# Designing a nanobody against tubulin-specific chaperone A

The target is tubulin-specific chaperone A from Alternaria, possibly just one domain of it: MAYKERCKQLKRIIYRKKKNIDAKHRDFDKLQDKIVTAEKVKPVDSATIDKLTKELVELHAYIEGMLGIHNFFVKEYQTLIAEKSESVKANLFNEMGAVISEAEGVDSDDGDSQDENDQAV

The starting binder is a nanobody, numbered sequentially along its chain: QVQLQESGGGLVQAGGSLRLSCAASGSTHIIIDFGWYRQAPGKQRELVAHSRRFGSPEYADSVKGRFTISRDNAKNTVYLQMNSLKPEDTAVYYCNAERLGRRPEILSYWGQGTQVTVSS

A model of the two together, with the target as the first chain:
């Protein structure tokens, strides 16, 4: 898979997973509010509170799994751009040698326009 | 935003009993687990008893059969019934509470401790 296409793919995956995690964080907040509200109702319905609390535990574990997957792709992306930075340095070194010894035409610093995907974290 | 306040410590003769209480206050949150820990001078803090919201309580071997953890969810309070106390039980006893955070994390809260002294 070409470098530019892989970068676009990883960024899309990371973005989509972040949006899904944000949605689950909102679900967590709503469920927590639901439990707090249920605790105020008298007489206390322990069965309902236990059911909702088990759902919160399950959602917490689900979010943990989603974060694990998201963070895997973030690390894949960070590795990919780090390899490109090293490859760009290597290409720049070789291009400097080639320009000096062979031709006055600039071969290509094509990587620079492709490196606009590099962003501050 | 959960604060824990221990009470019920004091001086007791060997063979006696004490009941520790820990009341949780602050933001109303579901506490998943409560725990009692103790620390004697010159020793590391050790788990004494652990109350899971879902599952059986857990005890350190040194206190099994003598100590009982229980909780009252309506009062947001955990208890430690300590029977057949020994001088070796002398320590500061700390209450611990754990809840789930959204990120996800386990959020842990500690009390300031209550002294238990068992004289021989």
């Amino acid at each position: 898979m070409a470098y530019k296409e892989r970068c676009k793919q990883l960024k899309r995956i990371i973005y989509r997973k972040k949006k899904n995690i944000d949605a689950k964080h909102r679900d967590f907040d709503k469920l927590q509010d639901k439990i707090v509200t249920a605790e105020k109702v008298k007489p206390v319905d322990s069965a309902t509170i236990d059911k909702l609390t088990k759902e919160l535990v399950e959602l917490h574990a689900y979010i943990e799994g989603m974060l694990g997957i998201h963070n895997f792709f973030v690390k894949e992306y960070q590795t990919l751009i780090a390899e490109k930075s090293e490859s760009v340095k290597a290409n720049l070194f070789n291009e400097m040698g080639a320009v000096i010894s062979e031709a006055e035409g600039v071969d290509s610093d094509d990587g620079d326009s492709q490196d606009e995907n590099d962003q501050a974290v | 935003q959960v604060q824990l306040q221990e009470s019920g410590g004091g001086l007791v003769q060997a063979g006696g009993s004490l009941r520790l209480s820990c009341a949780a206050s602050g933001s109303t949150h579901i506490i998943i687990d409560f725990g009692w820990y103790r620390q004697a001078p010159g020793k590391q803090r050790e788990l004494v008893a652990h109350s899971r919201r879902f599952g059986s309580p857990e005890y350190a071997d040194s206190v099994k059969g003598r100590f009982t953890i229980s909780r009252d969810n309506a009062k947001n309070t955990v208890y430690l019934q300590m029977n057949s106390l020994k001088p070796e039980d002398t320590a500061v006893y700390y209450c611990n509470a754990e809840r789930l955070g959204r990120r996800p994390e386990i959020l842990s809260y500690w009390g300031q401790g209550t002294q238990v002294t068992v004289s021989s």

All structures and outcomes here are computed predictions, and none reflects a measured affinity.

## CDR2 and CDR3 against the target's helices

Q: What happens when the binder's phenylalanine 54, in CDR2, changes to alanine?

A: The design ranks far lower, so the starting sequence remains the working design. The ring lies against the target's Asp50, Thr53 and Lys54, whereas the alanine variant yields no reliable bound arrangement. That broad side chain probably helps seat the nanobody.

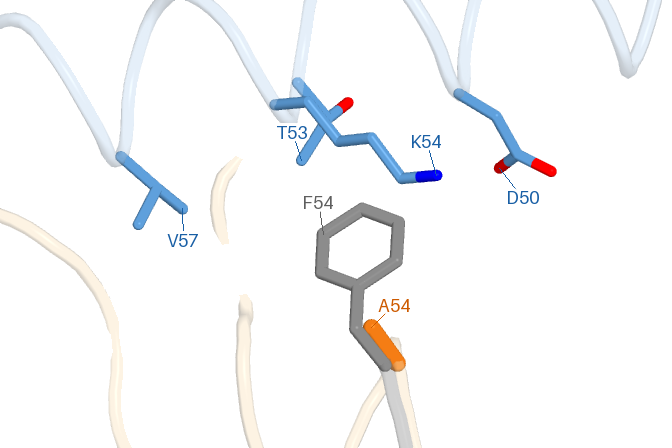
Phenylalanine 54 to alanine, overlaid on the earlier pose, with the old side chain gray, the new one orange and the target's Asp50, Thr53, Lys54 and Val57 blue. Dashes in these pictures mark polar contacts in a single prediction; the discussion ignores those that don't recur across predictions.

Q: How does arginine 103 to serine, in CDR3, fare?

A: It is favored by the calculation and enters the working design. Arginine only grazes the target's His25 and Leu67. Serine nestles against His60 and Ile63, hydrogen-bonds to the backbone of His60 and Glu64, and bonds to His25 through its own backbone. A small polar residue seems to fit closely here, although the binder's Arg102 gives up its bond to His25.

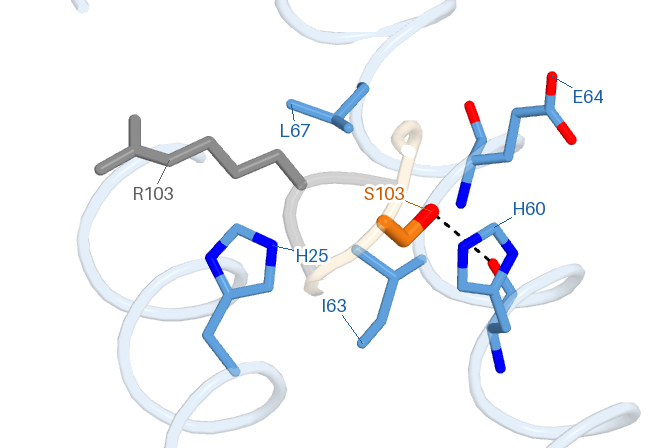
Arginine 103 to serine, with the target's His25, His60, Ile63 and Glu64.

## CDR1 and the binder's position 102

Q: What comes of changing isoleucine 30 to glycine, in CDR1?

A: The variant ranks higher and becomes the working design. Isoleucine rests on the target's Gln32; glycine merely brushes Leu56, and the binder's His29 takes up the contact with Gln32. Removing the side chain may let the loop settle more comfortably.

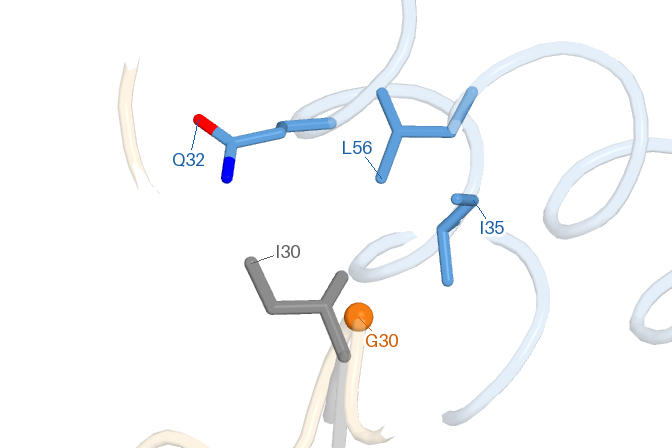
Isoleucine 30 to glycine, with the target's Gln32, Ile35 and Leu56.

Q: What about arginine 102 to asparagine, in CDR3?

A: The calculation strongly disfavors it. Arginine leans on the target's His25 and forms a salt bridge with Asp29. Shorter and uncharged, asparagine makes only glancing contact with these residues, Phe28 and His60, suggesting that reach and charge matter.

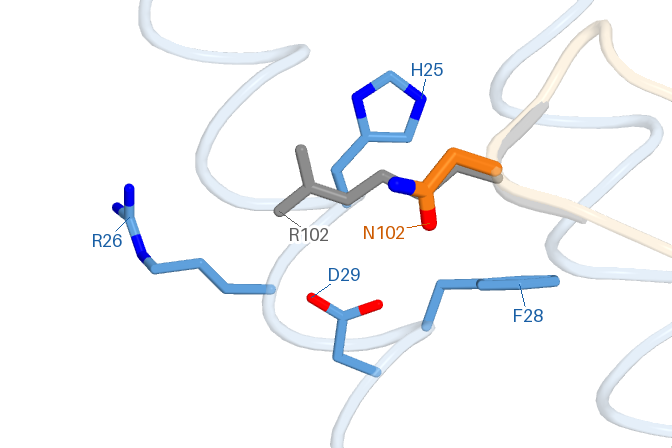
Arginine 102 to asparagine, with the target's His25, Phe28 and Asp29.

Q: Where does histidine 29 to alanine, in CDR1, rank?

A: It ranks higher and is carried into the working design. Histidine sits against the target's Gln32 and Val36. Alanine keeps Val36, adds Ile35 and hydrogen-bonds to Gln32 through its backbone. The binder's Thr28 also gains a bond to the target's Glu39, and its Leu100 meets the target's Phe28. A methyl group apparently suits this nonpolar patch while leaving room for polar contacts.

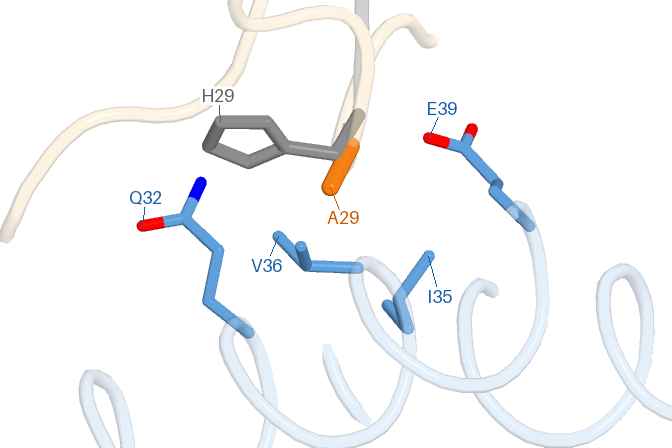
Histidine 29 to alanine, with the target's Gln32, Ile35, Val36 and Glu39.

Q: What does the binder's arginine 102 to leucine do?

A: This step ranks far below the working design. Leucine preserves the contact with the target's His25 but cannot pair with Asp29. The binder's Leu100 also loses a backbone bond to the target's Gln32. Nonpolar contact alone seems a poor replacement for the salt bridge.

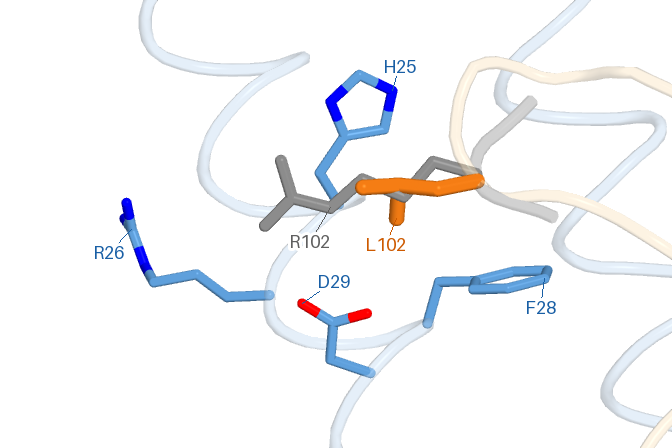
Arginine 102 to leucine, with the target's His25 and Asp29.

Q: How does the calculation treat glycine 30 to leucine, in CDR1?

A: It is heavily disfavored. Where glycine hardly meets the target, leucine presses on Gln32, Ile35 and Leu56. However, the binder's Ala29 and Leu100 both lose their backbone bonds to Gln32, so the added bulk probably disturbs a close fit.

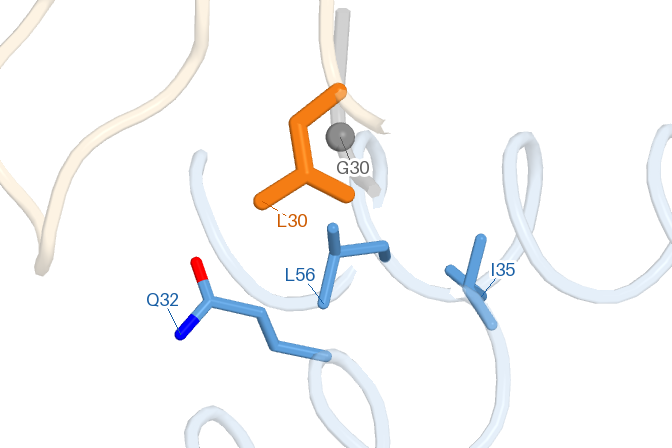
Glycine 30 to leucine, with the target's Gln32, Ile35 and Leu56.

Q: And threonine 28 to aspartate, in the same loop?

A: The design ranks lower. Threonine's hydrogen bond to the target's Glu39 gives way to a close approach between negative charges, which are expected to repel.

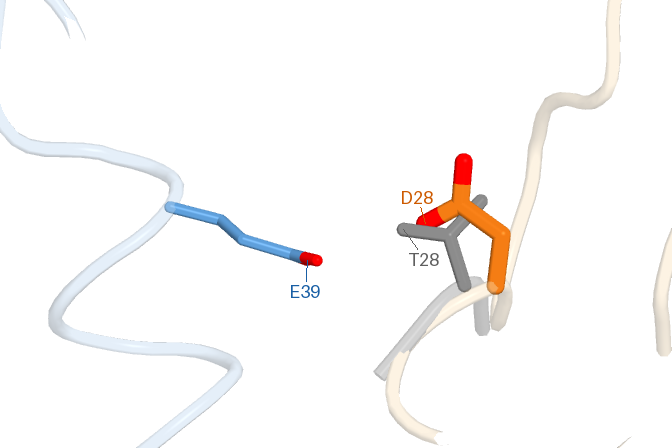
Threonine 28 to aspartate, with the target's Glu39.

## Across the binder's loops

Q: What follows from serine 103 to glutamine, in CDR3?

A: The calculation disfavors the substitution. Glutamine retains the bonds to the target's His25 and the His60 backbone, and adds another to His60. It touches Glu64 but loses serine's bond to that residue's backbone. That loss may matter, though the contacts do not clearly explain the drop.

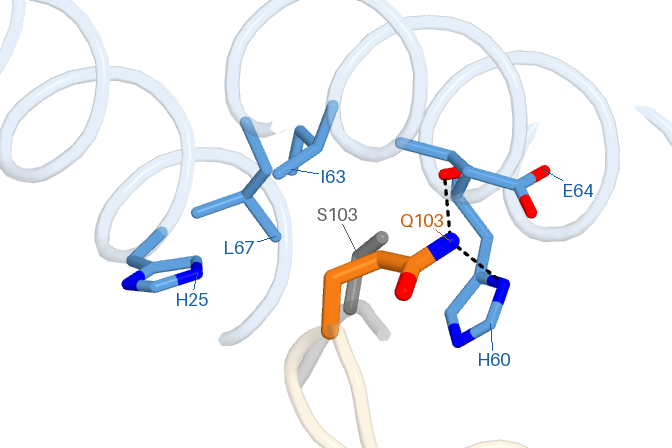
Serine 103 to glutamine, with the target's His25, His60, Ile63 and Glu64.

Q: How does arginine 102 to tyrosine, next door, compare?

A: It ranks lower, though by less than asparagine or leucine does. Tyrosine lies against the target's Phe28 and Asp29 and hydrogen-bonds to Asp29, perhaps partly making up for the missing salt bridge. The binder also loses backbone bonds from Ser103 to the target's His25 and from Leu100 to its Gln32.

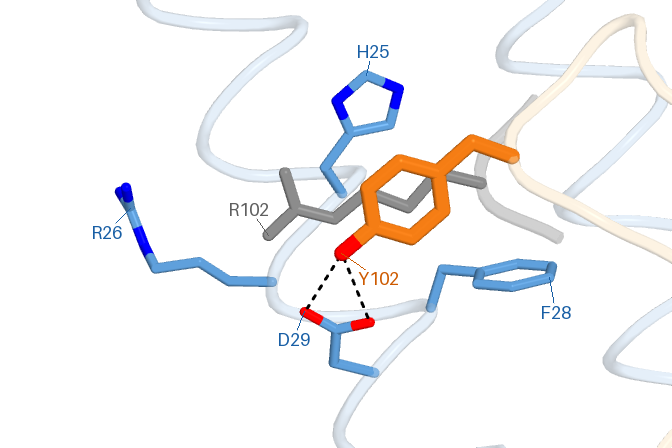
Arginine 102 to tyrosine, with the target's His25, Phe28 and Asp29.

Q: What is the result of glycine 30 to valine, in CDR1?

A: Valine is disfavored, and glycine stays. The new side chain reaches the target's Ile35, but the binder's Ala29 loses its backbone bond to Gln32. Even modest bulk appears to upset the loop.

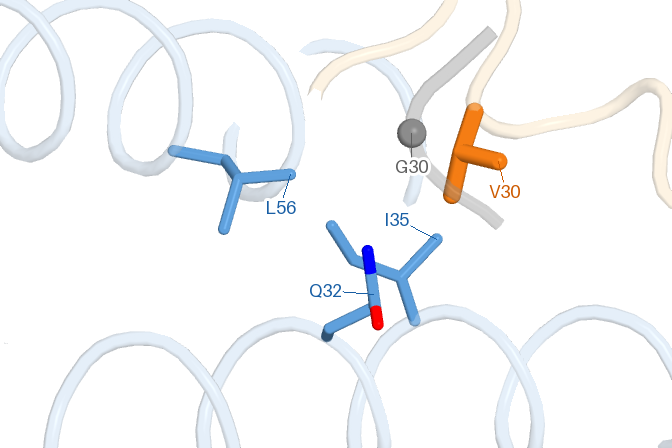
Glycine 30 to valine, with the target's Gln32, Ile35 and Leu56.

Q: What happens with phenylalanine 54 to tyrosine, in CDR2?

A: The ranking is essentially unchanged, and the working design keeps phenylalanine. Both rings rest on the target's Lys54 and Val57. Tyrosine trades contact with Thr53 for Asp50, hydrogen-bonding to that residue and to the backbone of Asp50 and Lys54. The new bonds may do little more than replace bonds to water.

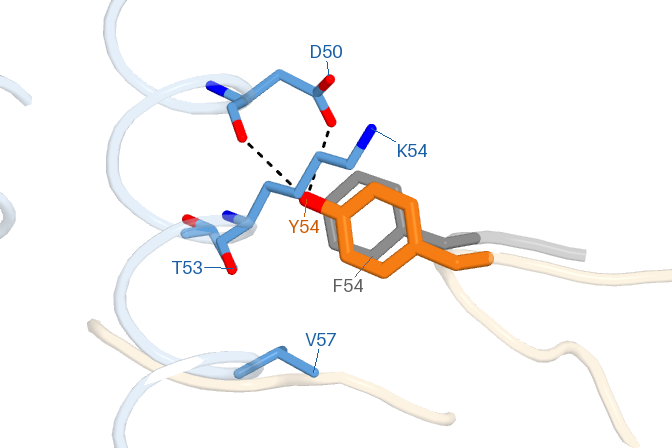
Phenylalanine 54 to tyrosine, with the target's Asp50, Thr53, Lys54 and Val57.

## Around the target's Gln32

Q: Where does the binder's glycine 30 to tyrosine land?

A: It ranks far lower. Unlike glycine, tyrosine spreads across the target's Gln32, Ile35, Val36 and Leu56 and bonds to the Gln32 backbone. The binder's Ala29 loses both its bond to Gln32 and its contact with Val36, as though the ring crowds it out.

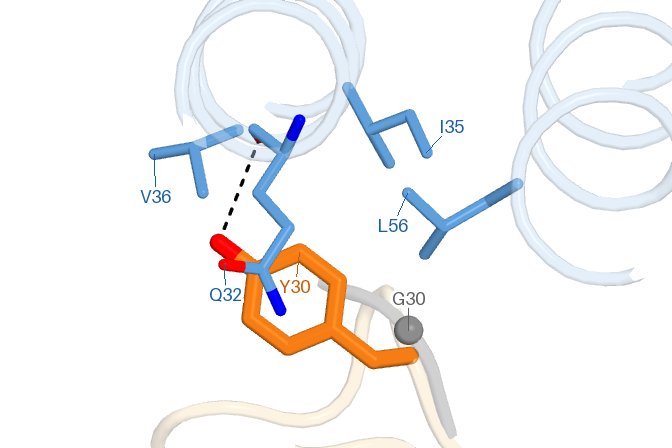
Glycine 30 to tyrosine, with the target's Gln32, Ile35, Val36 and Leu56.

Q: What about the neighboring alanine 29 to leucine?

A: This substitution is strongly disfavored by the calculation. Leucine touches the target's Gln32 and Ile35 but gives up Val36 and the backbone bond to Gln32. The bonds from the binder's Thr28 to the target's Glu39 and from Leu100 to Gln32 disappear too. Like histidine, leucine seems too large here.

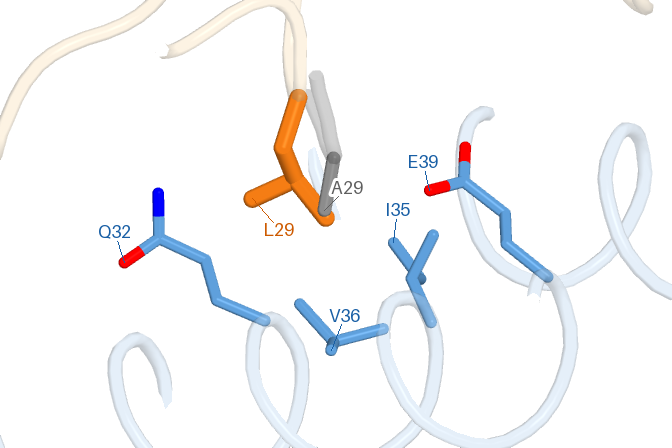
Alanine 29 to leucine, with the target's Gln32, Ile35, Val36 and Glu39.

Q: How does arginine 99 to lysine, in CDR3, rank?

A: It comes out about level and is not adopted. Both positively charged residues only skim the target's Gln32, so the exchange alters little at the interface.

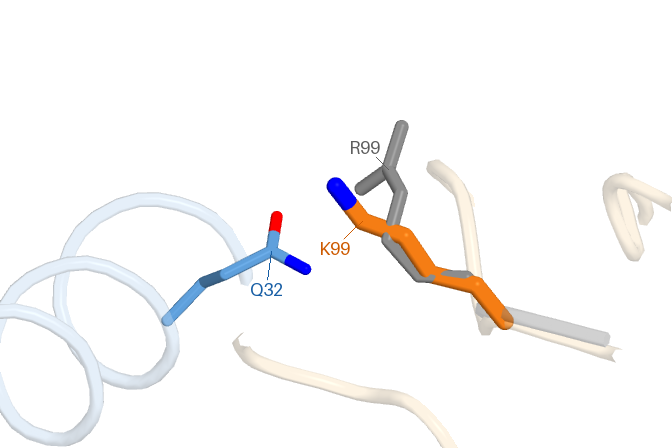
Arginine 99 to lysine, with the target's Gln32.

## The target's surface from Asp50 to Leu67

Q: What does serine 103 to glycine, in CDR3, bring?

A: The variant ranks lower. Serine's hydrogen bonds vanish, leaving faint contact with the target's His25, His60, Ile63 and Leu67. With arginine and glutamine also ranking below serine, this site appears to want a short polar side chain.

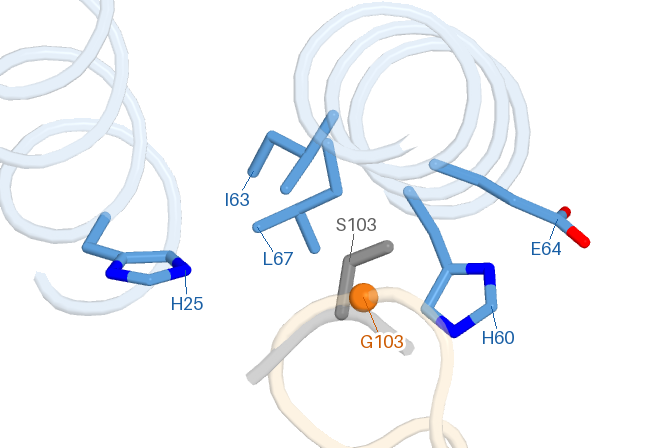
Serine 103 to glycine, with the target's His25, His60, Ile63 and Glu64.

Q: How does phenylalanine 54 to tryptophan, in CDR2, fare?

A: The calculation rates the two about equally, so phenylalanine stays. Tryptophan keeps the contacts with the target's Thr53, Lys54 and Val57, and also touches and hydrogen-bonds to Asp50. Having an aromatic ring seems to matter more than which ring it is.

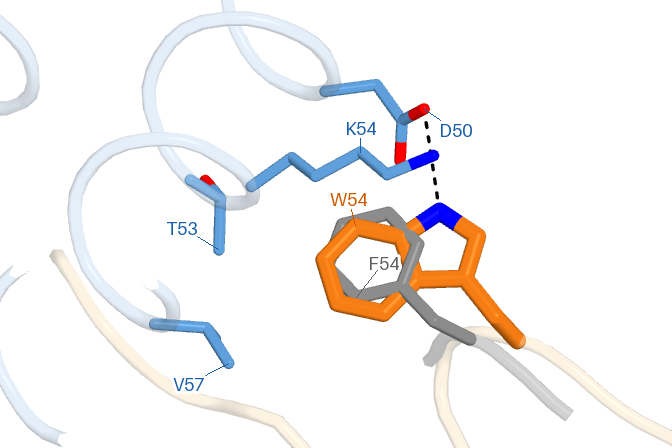
Phenylalanine 54 to tryptophan, with the target's Asp50, Thr53, Lys54 and Val57.

Q: What happens when glycine 101 changes to alanine, in CDR3?

A: The ranking holds roughly steady, and the working design is unchanged. Either residue bonds to the target's His60 through its backbone, an interaction that needs no particular side chain. The binder's Ile106 gains contact with His60, without evident benefit.

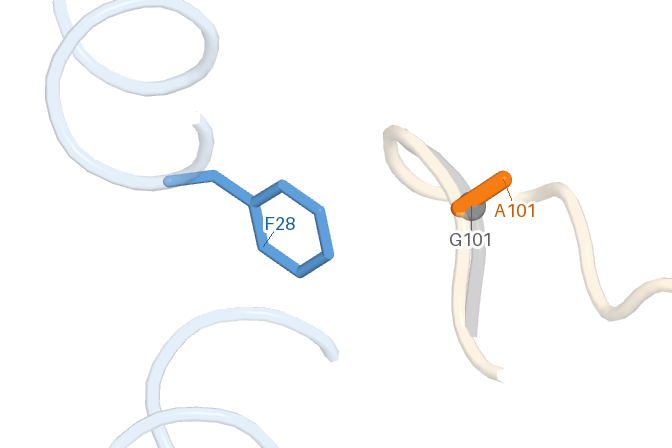
Glycine 101 to alanine, with the target's Phe28.

## The whole interface

The best design overall combines arginine 103 to serine, isoleucine 30 to glycine and histidine 29 to alanine. It ranks far higher than the start, with a confidently predicted interface.

Its sequence is: QVQLQESGGGLVQAGGSLRLSCAASGSTAGIIDFGWYRQAPGKQRELVAHSRRFGSPEYADSVKGRFTISRDNAKNTVYLQMNSLKPEDTAVYYCNAERLGRSPEILSYWGQGTQVTVSS

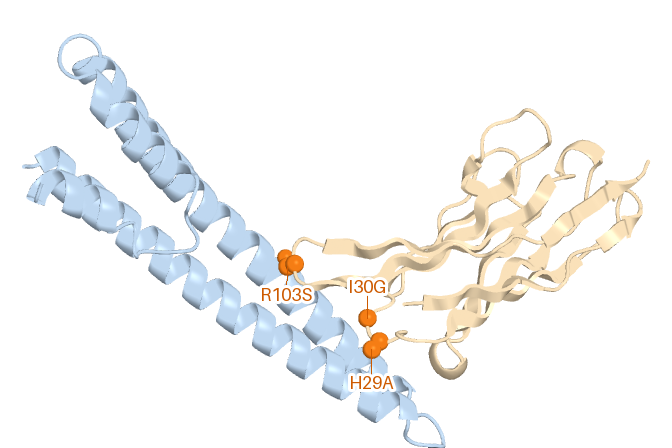
The final complex, with the target pale blue, the binder pale orange and the side chains that differ from the start as orange spheres.

In CDR1, the predictions favor small residues: Ala29 against the target's Ile35 and Val36, and Gly30 beside it, leaving room for backbone bonds to Gln32. The binder's Thr28 supplies a neutral hydrogen-bond partner for the target's Glu39. In CDR2, they favor an aromatic residue at position 54, lying over the target's Lys54 and Val57. The binder's Arg53 pairs with the target's Asp50, though no step tests it.

In CDR3, the predictions favor Arg102 for its salt bridge to the target's Asp29, and Ser103 for its close hydrogen bonding around His25, His60 and Glu64. The binder's Leu100, also untested, covers the target's Phe28, Leu56, Val57 and His60, while the backbones of Gly101 and Glu105 bond to His60.

They disfavor bulk at binder positions 29 and 30, a negative charge at 28, removal of the ring at 54, loss of the positive charge at 102, and either a long side chain or none at 103.